Student: The target is a TonB C-terminal domain-containing protein from unclassified Candidatus Aminicenantes: MDRVSSNWFTAINNLDLSGEYQSIVYFRIQKNGQISDLKIEQSSGLPALDLSARRAVELAAPFPPLPRDFENDYLVIHLIFERSK

The starting antibody Fv, numbered sequentially along each chain, is: VH: DVQLQESGPSLVKPSQTLSLTCSVTGDTRDLLLFSWIRKFPGNRLEYMGYVDVYDDTYYNPSLKSRISITRDTSKNQYYLDLNSVTTEDTATYYCANLFDGYWGQGTLVTVSA VL: DIVLTQSPATLSVTPGNSVSLSCRASQSISNFLHWYQQKSHESPRLLIKYATTLVSGIPSRFSGSGSGTDFTLSINSVETEDFGMYFCQQFFTYGFTFGGGTKLEIK

A model of the two together, with the target as the first chain:
């Protein structure tokens, strides 16, 4: 997740925002660390923030593989991206 | 070196559907959203809508009953369909990525009987 | 929709003089504004991104300023190749919009 945060901070660094904005990005991490079902679960109302949040997750893939005995075929992630003044 | 190019008919009759294609070439890895814009006689620009790489769309409310924007990922092509055209739809049509400011060359479409 | 109001509609200038073009937004759009130049029979050319950032390859006589609702494109020492239409465009909300344009013409 540190790579996601770093990618997003870099992408939004030049944005001059006042107020509080939140995007929630849904994705799944497969056993091999690849991601699937990447989507905006909750829009911030700002396409620049929403799309940069999706992209930050894409650029961070692949993630560390899941443990071999993980109970499910994938791990569900609800990642909150927040920007405030 | 991203290039966008519009193609389609230059003349459409009233009440028909205007169909245009945007072909995109070059390094498109960071281009996540593609828009259609038109320029009327008199130099007024109107945003028509977009489709993103996740198939989500936005349509200008003034057009939303008549417009459809779709894509073909295998061809890297983006499509505009505008139904029930009138002479008021005569314009130069552009495809663009408006986050990075990449525009096609534009194609003039005339709606005339 | 966010309305962008550009002024003046037409600006006449003698080459060598400096000009400023205004774009005002109906609500705050922070720095989510691009400036374009469009000459006859050409597509828009991006000049300034995010209100103030000069695009690579654009002459340094162009500059952008402002944030929120009040934005300015400045051209120092206008050259003959600068005449044409100038548009501002916002990408703050999902309904992107354009200003009405300013025509820069020779005095």
């Amino acid at each position: 997740m540190d790579r996601v945060s770093s990618n997003w901070f870099t992408a939004i660094n030049n944005l001059d925002l006042s107020g509080e904005y939140q995007s929630i990005v849904y994705f799944r991490i497969q056993k091999n660390g690849q991601i699937s079902d990447l989507k905006i679960e909750q829009s911030s109302g700002l396409p620049a923030l929403d799309l940069s949040a999706r992209r930050a997750v894409e650029l961070a893939a692949p993630f560390p593989p899941l443990p071999r005995d993980f109970e499910n075929d994938y791990l569900v992630i609800h990642l909150i991206f927040e920007r405030s003044k | 070196d991203v290039q966008l190019q519009e193609s389609g008919p230059s003349l459409v009759k009233p009440s028909q559907t205007l169909s245009l294609t945007c072909s995109v070439t070059g390094d498109t890895r960071d281009l996540l959203l593609f828009s259609w814009i038109r320029k009327f006689p008199g130099n007024r620009l109107e945003y028509m809508g977009y489709v993103d790489v996740y198939d989500d769309t936005y349509y200008n409310p003034s057009l939303k009953s008549r417009i459809s924007i779709t894509r073909d990922t295998s061809k890297n092509q983006y499509y505009l369909d505008l139904n029930s055209v009138t002479t008021e739809d005569t314009a130069t049509y552009y495809c663009a990525n408006l986050f990075d400011g990449y525009w096609g060359q534009g194609t003039l479409v005339t709606v005339s009987a | 929709d966010i309305v962008l109001t550009q002024s003046p509609a037409t600006l006449s200038v003698t080459p060598g003089n400096s000009v400023s073009l205004s774009c005002r937004a109906s609500q705050s759009i922070s720095n989510f504004l691009h400036w374009y130049q469009q000459k006859s029979h050409e597509s828009p050319r991006l000049l300034i991104k995010y209100a103030t950032t000069l695009v690579s390859g654009i002459p340094s006589r162009f500059s952008g300023s402002g944030s929120g609702t009040d934005f300015t494109l400045s051209i120092n020492s206008v050259e003959t190749e600068d005449f044409g239409m100038y548009f501002c465009q916002q990408f703050f909300t999902y309904g992107f919009t354009f200003g009405g344009g300013t025509k820069l013409e020779i005095k």

Tutor: Every structure and outcome here is a model's prediction, not an experimental measurement.

Student: Do heavy-chain Y54R, light-chain F32Q and light-chain Y94N together improve complementarity with the target?

Tutor: No, predicted binding worsens. Heavy-chain Tyr54 lies against target Arg54 and hydrogen-bonds to Glu58. Light-chain Phe32 touches target Leu15, Leu17 and Ala48, while light-chain Tyr94 covers target Gly45, Leu46 and Pro47 and hydrogen-bonds to Asp50. With all three rings replaced, the antibody cannot be placed reliably, and no single mutation can be blamed.

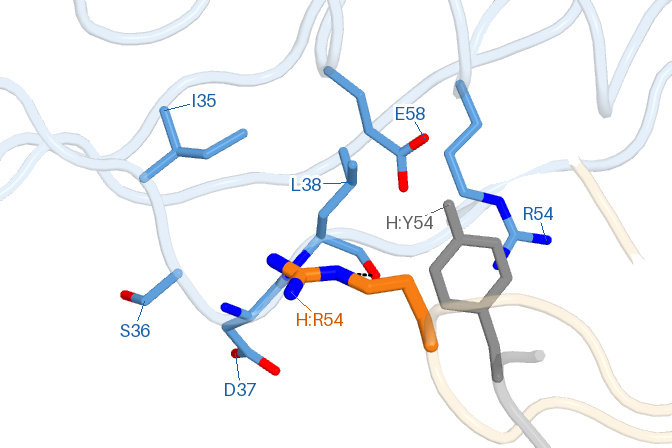
Heavy-chain Y54R is shown near target Leu38, Arg54 and Glu58, with the old side chain gray, the new one orange and target residues blue. Dashes in these pictures mark polar contacts in a single prediction; only those that persist from model to model count as bonds in the text.

Student: Would light-chain N31H be a step backward?

Tutor: Yes, modelled binding worsens. In CDR-L1, Asn31 hydrogen-bonds to the backbone of target Asn14 and Asp16 and rests against Leu15 and Asp16. Histidine's placement is uncertain, but its ring may be unable to reproduce the amide's bonding geometry.

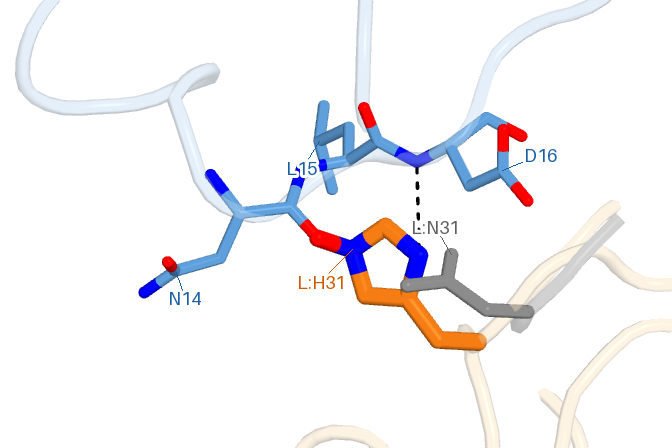
Light-chain N31H is shown beside target Asn14, Leu15 and Asp16.

Student: True or false: relative to the parent sequence, heavy-chain F99E would favor binding.

Tutor: False; it is predicted to disfavor binding. Phe99 in CDR-H3 sits on a nonpolar patch formed by target Pro47, Ala48 and Leu51. The mutant has no dependable pose, plausibly because burying glutamate there strips water from a charge without offering it a partner.

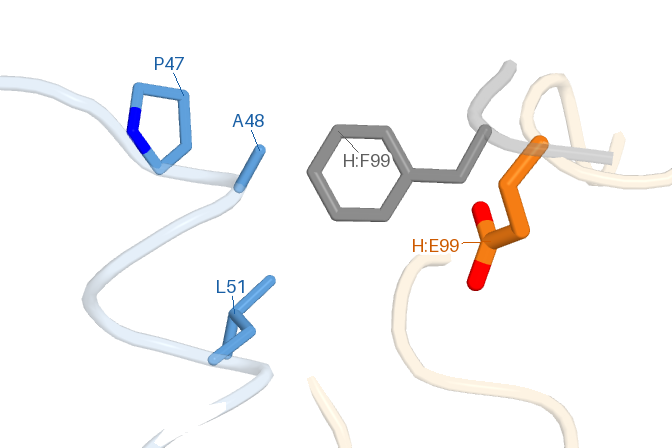
Heavy-chain F99E is overlaid on the parent's pose near target Pro47, Ala48 and Leu51.

Student: If light-chain T93P were adopted, would it be worth keeping?

Tutor: No, predicted binding declines. Thr93 only grazes target Gly45 and Pro47, so its contacts explain little, and the mutant's pose is unclear. Proline might distort the CDR-L3 backbone that positions the aromatic residues on either side.

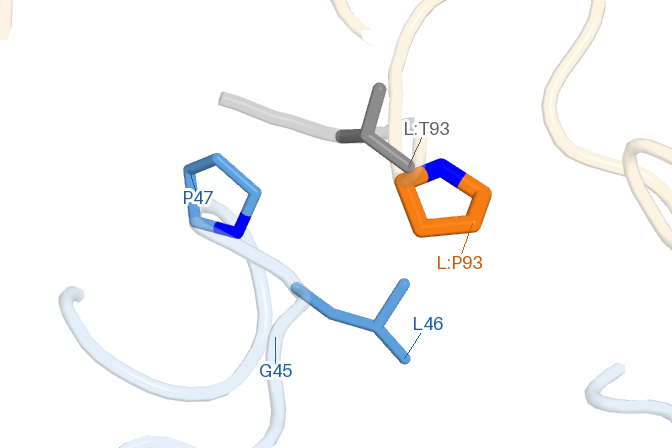
Light-chain T93P appears with target Gly45, Leu46 and Pro47.

Student: Does light-chain F92Y improve the fit at the interface?

Tutor: No, computed binding worsens. Phe92 in CDR-L3 leans on target Leu46. Tyrosine adds a hydroxyl that may be unwelcome in this greasy spot, though there is no trustworthy pose to confirm it.

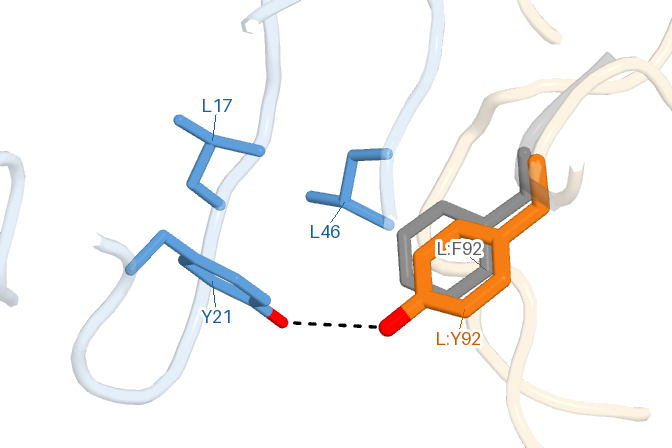
Light-chain F92Y is shown near target Leu17, Tyr21 and Leu46.

Student: Would combining light-chain N31R, F92Y and F96Y set the binder back?

Tutor: Yes, expected binding worsens, and no clear pose emerges. The mutations alter the residues that bond to the target backbone at Asn14 and Asp16, touch Leu46 and touch Pro47, respectively. F92Y is already unfavorable alone, so the effects of the other two remain unknown.

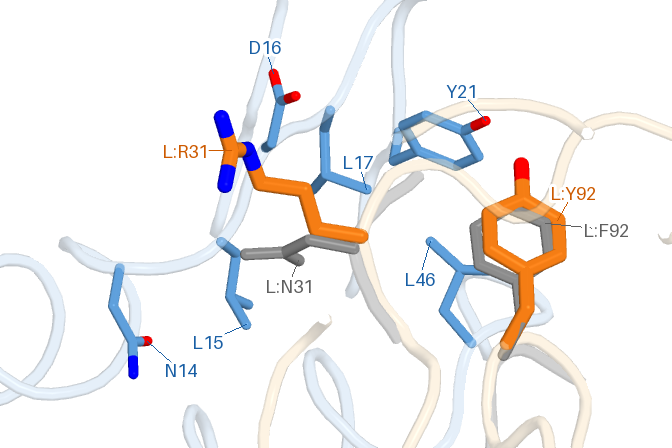
Light-chain F92Y and N31R are overlaid on the parent's pose near target Asn14, Asp16 and Leu46.

Student: True or false: light-chain F92L would favor binding.

Tutor: False; modelled binding is weaker. Leucine is still hydrophobic, yet the parent's contact with target Leu46 gives way to an uncertain pose. Taken with F92Y, this suggests that the site prefers a flat ring without a polar tip.

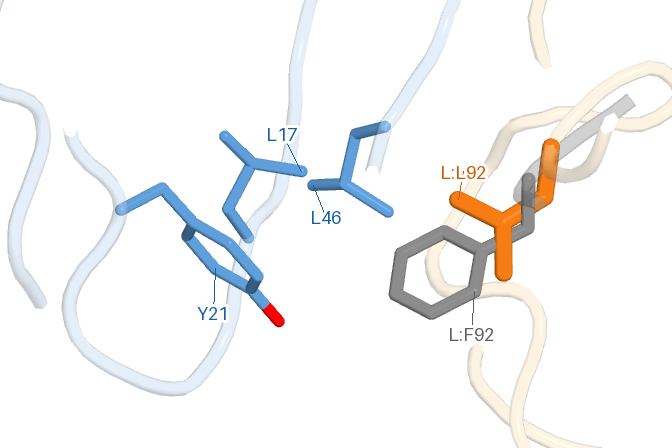
Light-chain F92L appears beside target Leu17, Tyr21 and Leu46.

Student: Would heavy-chain Y54H be worth keeping?

Tutor: Yes, predicted binding improves, and it joins the parent sequence. Like tyrosine, histidine in this CDR-H2 position lies against target Arg54 and hydrogen-bonds to Glu58, but it also touches target Leu38. The smaller polar ring may settle more snugly while doing the same jobs.

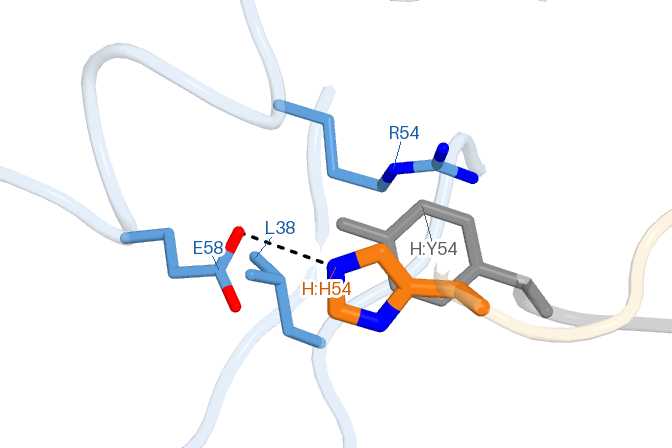
Heavy-chain Y54H is shown with target Leu38, Arg54 and Glu58.

Student: Do heavy-chain D52Y and V53L with light-chain N31F improve complementarity?

Tutor: No, computed binding worsens sharply, leaving no reliable pose. Heavy-chain Asp52 forms a salt bridge with target Arg54, which heavy-chain Val53 only brushes. Tyrosine lacks the charge for that bridge, and phenylalanine cannot make light-chain Asn31's side-chain hydrogen bonds to the target backbone. Either loss could matter, but this round cannot separate them.

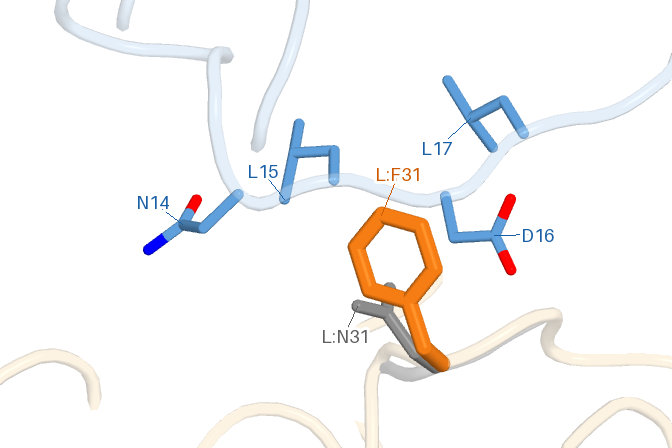
Light-chain N31F is overlaid on the parent's pose beside target Asn14 through Leu17.

Student: Would heavy-chain H54F with light-chain Y50R and F91L be a step backward?

Tutor: Yes, a large one in predicted binding. Phenylalanine cannot keep heavy-chain His54's hydrogen bond to target Glu58. Light-chain Tyr50, resting on target Asn14 and Leu15, becomes flexible and charged, while light-chain Phe91 has only a glancing contact with target Pro47 to lose. The new pose is unresolved, as is each mutation's share.

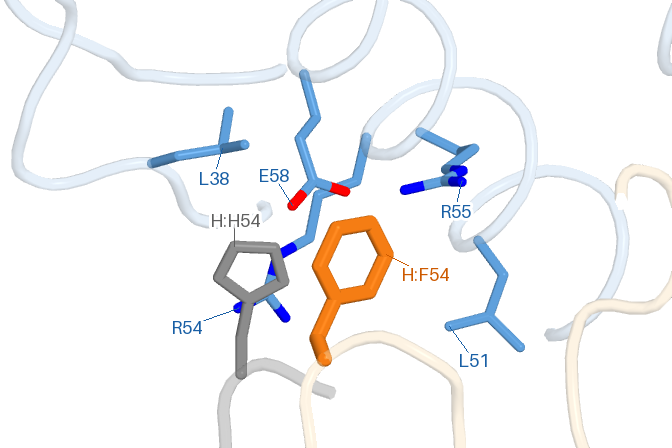
Heavy-chain H54F appears among target Leu38, Arg54 and Glu58.

Student: True or false: light-chain S30A would bind better than the parent sequence.

Tutor: False; predicted binding is about the same, so the parent stays. Ser30 hydrogen-bonds to the backbone of target Asp16, whereas alanine touches target Leu17. Light-chain Tyr50 also loses contact with target Asn14. The new nonpolar contact may roughly offset those losses.

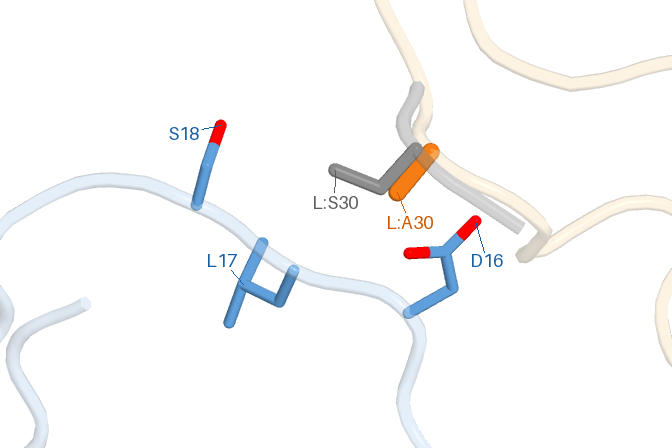
Light-chain S30A is shown near target Asp16, Leu17 and Ser18.

Student: If heavy-chain D52Y were adopted alone, would it be worth keeping?

Tutor: No, modelled binding declines steeply. A bulky neutral ring replaces the carboxylate paired with target Arg54, and no convincing pose remains. This mutation is damaging by itself, probably through the lost salt bridge, crowding or both.

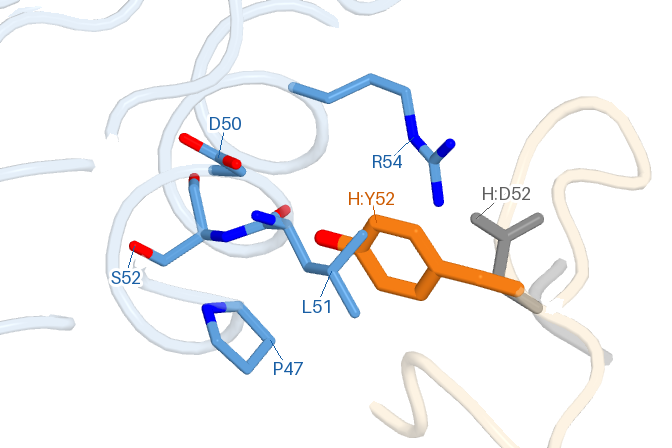
Heavy-chain D52Y is overlaid on the parent's pose near target Asp50, Leu51 and Arg54.

Student: Does light-chain T93G improve complementarity?

Tutor: No, computed binding is essentially unchanged, and the parent keeps threonine. Glycine skims target Gly45 and Pro47 just as threonine does. The side chain seems dispensable, which fits the idea that proline's trouble lies in its backbone constraint.

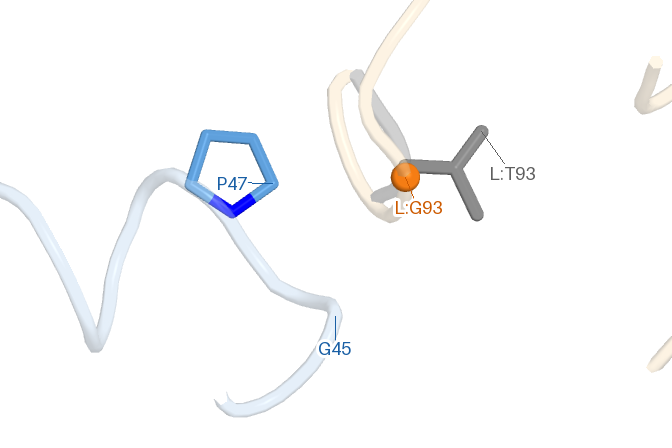
Light-chain T93G appears beside target Gly45 and Pro47.

Student: Would light-chain Y94L be a step backward?

Tutor: Yes, predicted binding is far worse. Tyr94 spreads its ring over target Gly45, Leu46 and Pro47 and hydrogen-bonds to Asp50. Leucine offers neither a broad flat face nor a hydroxyl, which may explain why the mutant cannot be placed with confidence.

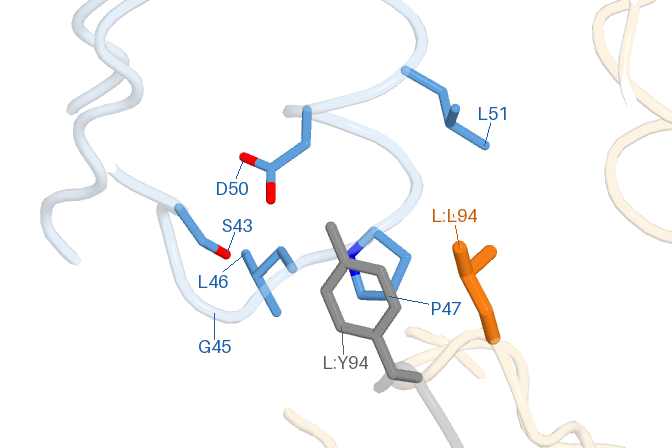
Light-chain Y94L is shown with target Gly45, Leu46, Pro47 and Asp50.

Student: True or false: light-chain S30H would favor binding.

Tutor: False; it is expected to disfavor binding. Histidine gives up serine's hydrogen bond to the target's Asp16 backbone and lies against Leu17 and Ser18. Alanine loses that bond without a net penalty, so histidine's bulk or polarity is the likelier problem.

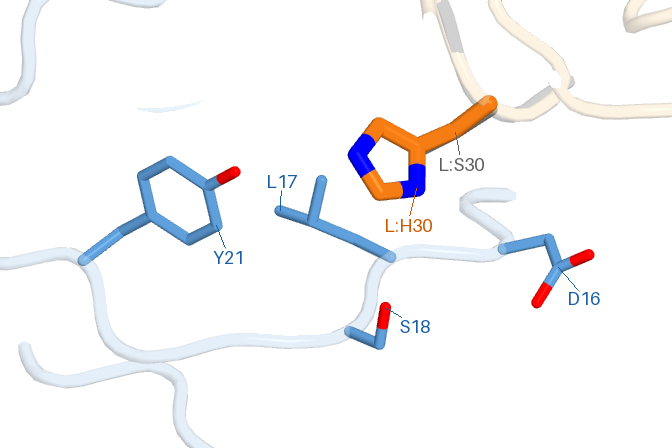
Light-chain S30H appears near target Asp16, Leu17 and Ser18.

Student: Would heavy-chain L32S be worth adopting?

Tutor: No, modelled binding falls greatly. In the current parent, this CDR-H1 leucine nestles against target Leu51 and Arg55. Serine is probably too short and polar to cover that surface, and the mutant's pose is uncertain.

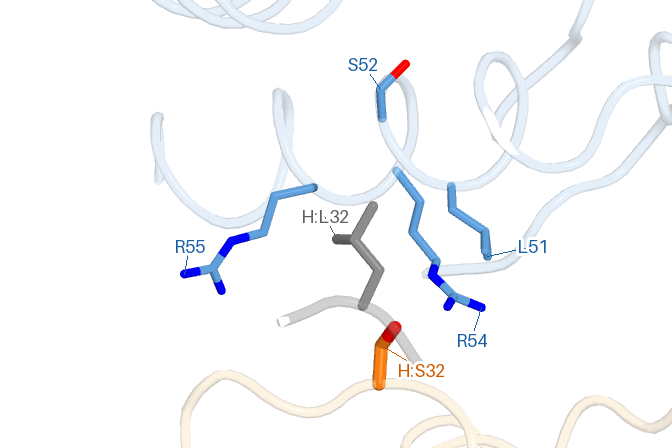
Heavy-chain L32S is shown beside target Leu51, Arg54 and Arg55.

Student: Does light-chain F32A improve complementarity with the target?

Tutor: Yes, predicted binding improves, and the mutation enters the parent sequence. Phe32 touches target Leu15, Leu17 and Ala48, whereas alanine makes no persistent contact. Light-chain Ser30 also loses its bond to the target's Asp16 backbone. These losses do not explain the gain; perhaps removing the ring lets neighboring residues settle better.

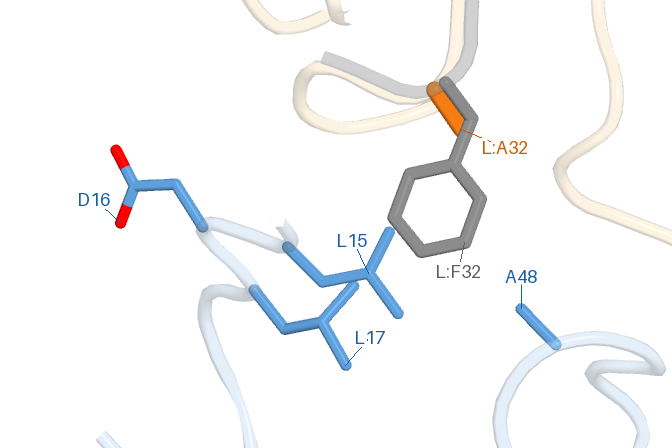
Light-chain F32A appears with target Leu15, Leu17 and Ala48.

Student: Would light-chain S30A, T93G and G95L together be a step backward?

Tutor: No, a step forward in predicted binding, and all three are kept. Ala30 touches target Leu17, as serine now does in the parent. Position 93 still grazes target Gly45 and Pro47, and position 95 has no lasting target contact before or after, so the contacts leave the gain unexplained. S30A and T93G are each neutral in an earlier parent, but G95L is never tested alone and cannot take the credit.

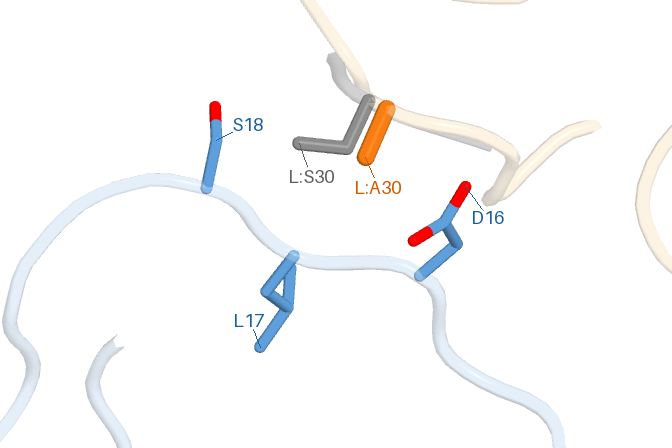
Light-chain S30A is shown alongside target Asp16, Leu17 and Ser18.

Student: Which design comes out best overall?

Tutor: The one carrying heavy-chain Y54H and light-chain S30A, F32A, T93G and G95L. It has a confidently modelled interface and is predicted to bind far better than the start: VH: DVQLQESGPSLVKPSQTLSLTCSVTGDTRDLLLFSWIRKFPGNRLEYMGYVDVHDDTYYNPSLKSRISITRDTSKNQYYLDLNSVTTEDTATYYCANLFDGYWGQGTLVTVSA VL: DIVLTQSPATLSVTPGNSVSLSCRASQSIANALHWYQQKSHESPRLLIKYATTLVSGIPSRFSGSGSGTDFTLSINSVETEDFGMYFCQQFFGYLFTFGGGTKLEIK

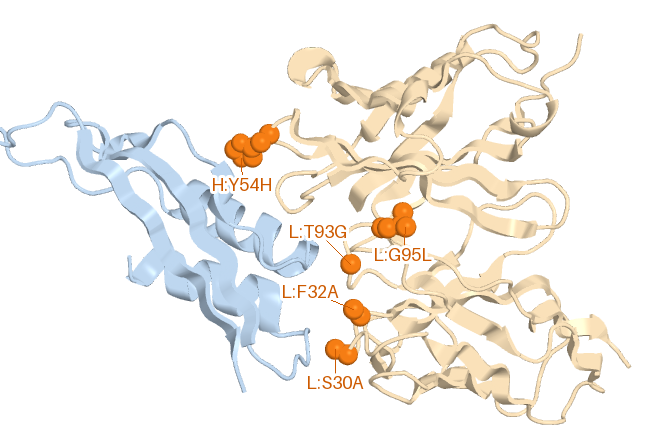
The whole final complex is shown with the target pale blue, the binder pale orange and the side chains that differ from the start as orange spheres.

Student: So what does this target want from a binder?

Tutor: The predictions favor nonpolar cover from target Leu46 to Leu51. Heavy-chain Phe99 and Leu32 and light-chain Phe92 and Tyr94 supply it, each outperforming the replacements tried, with Tyr94 also bonding to target Asp50. Heavy-chain Leu33 and light-chain Phe96 share that surface.

At target Arg54, they favor negative charge from heavy-chain Asp52 and Asp56, plus a compact ring at heavy-chain position 54. That histidine keeps its contacts with target Leu38 and Arg54 in the final model, though not its bond to Glu58. Along the target's Asn14 to Leu17 loop, the favored design has light-chain Asn31 bonding to the backbone, light-chain Tyr50 lying alongside, and small residues at light-chain positions 30 and 32.

They disfavor adding charge or polarity over the nonpolar patch, trading its aromatic partners for leucine, replacing heavy-chain Asp52 with a neutral ring, and placing histidine at light-chain positions 30 or 31 or proline at 93.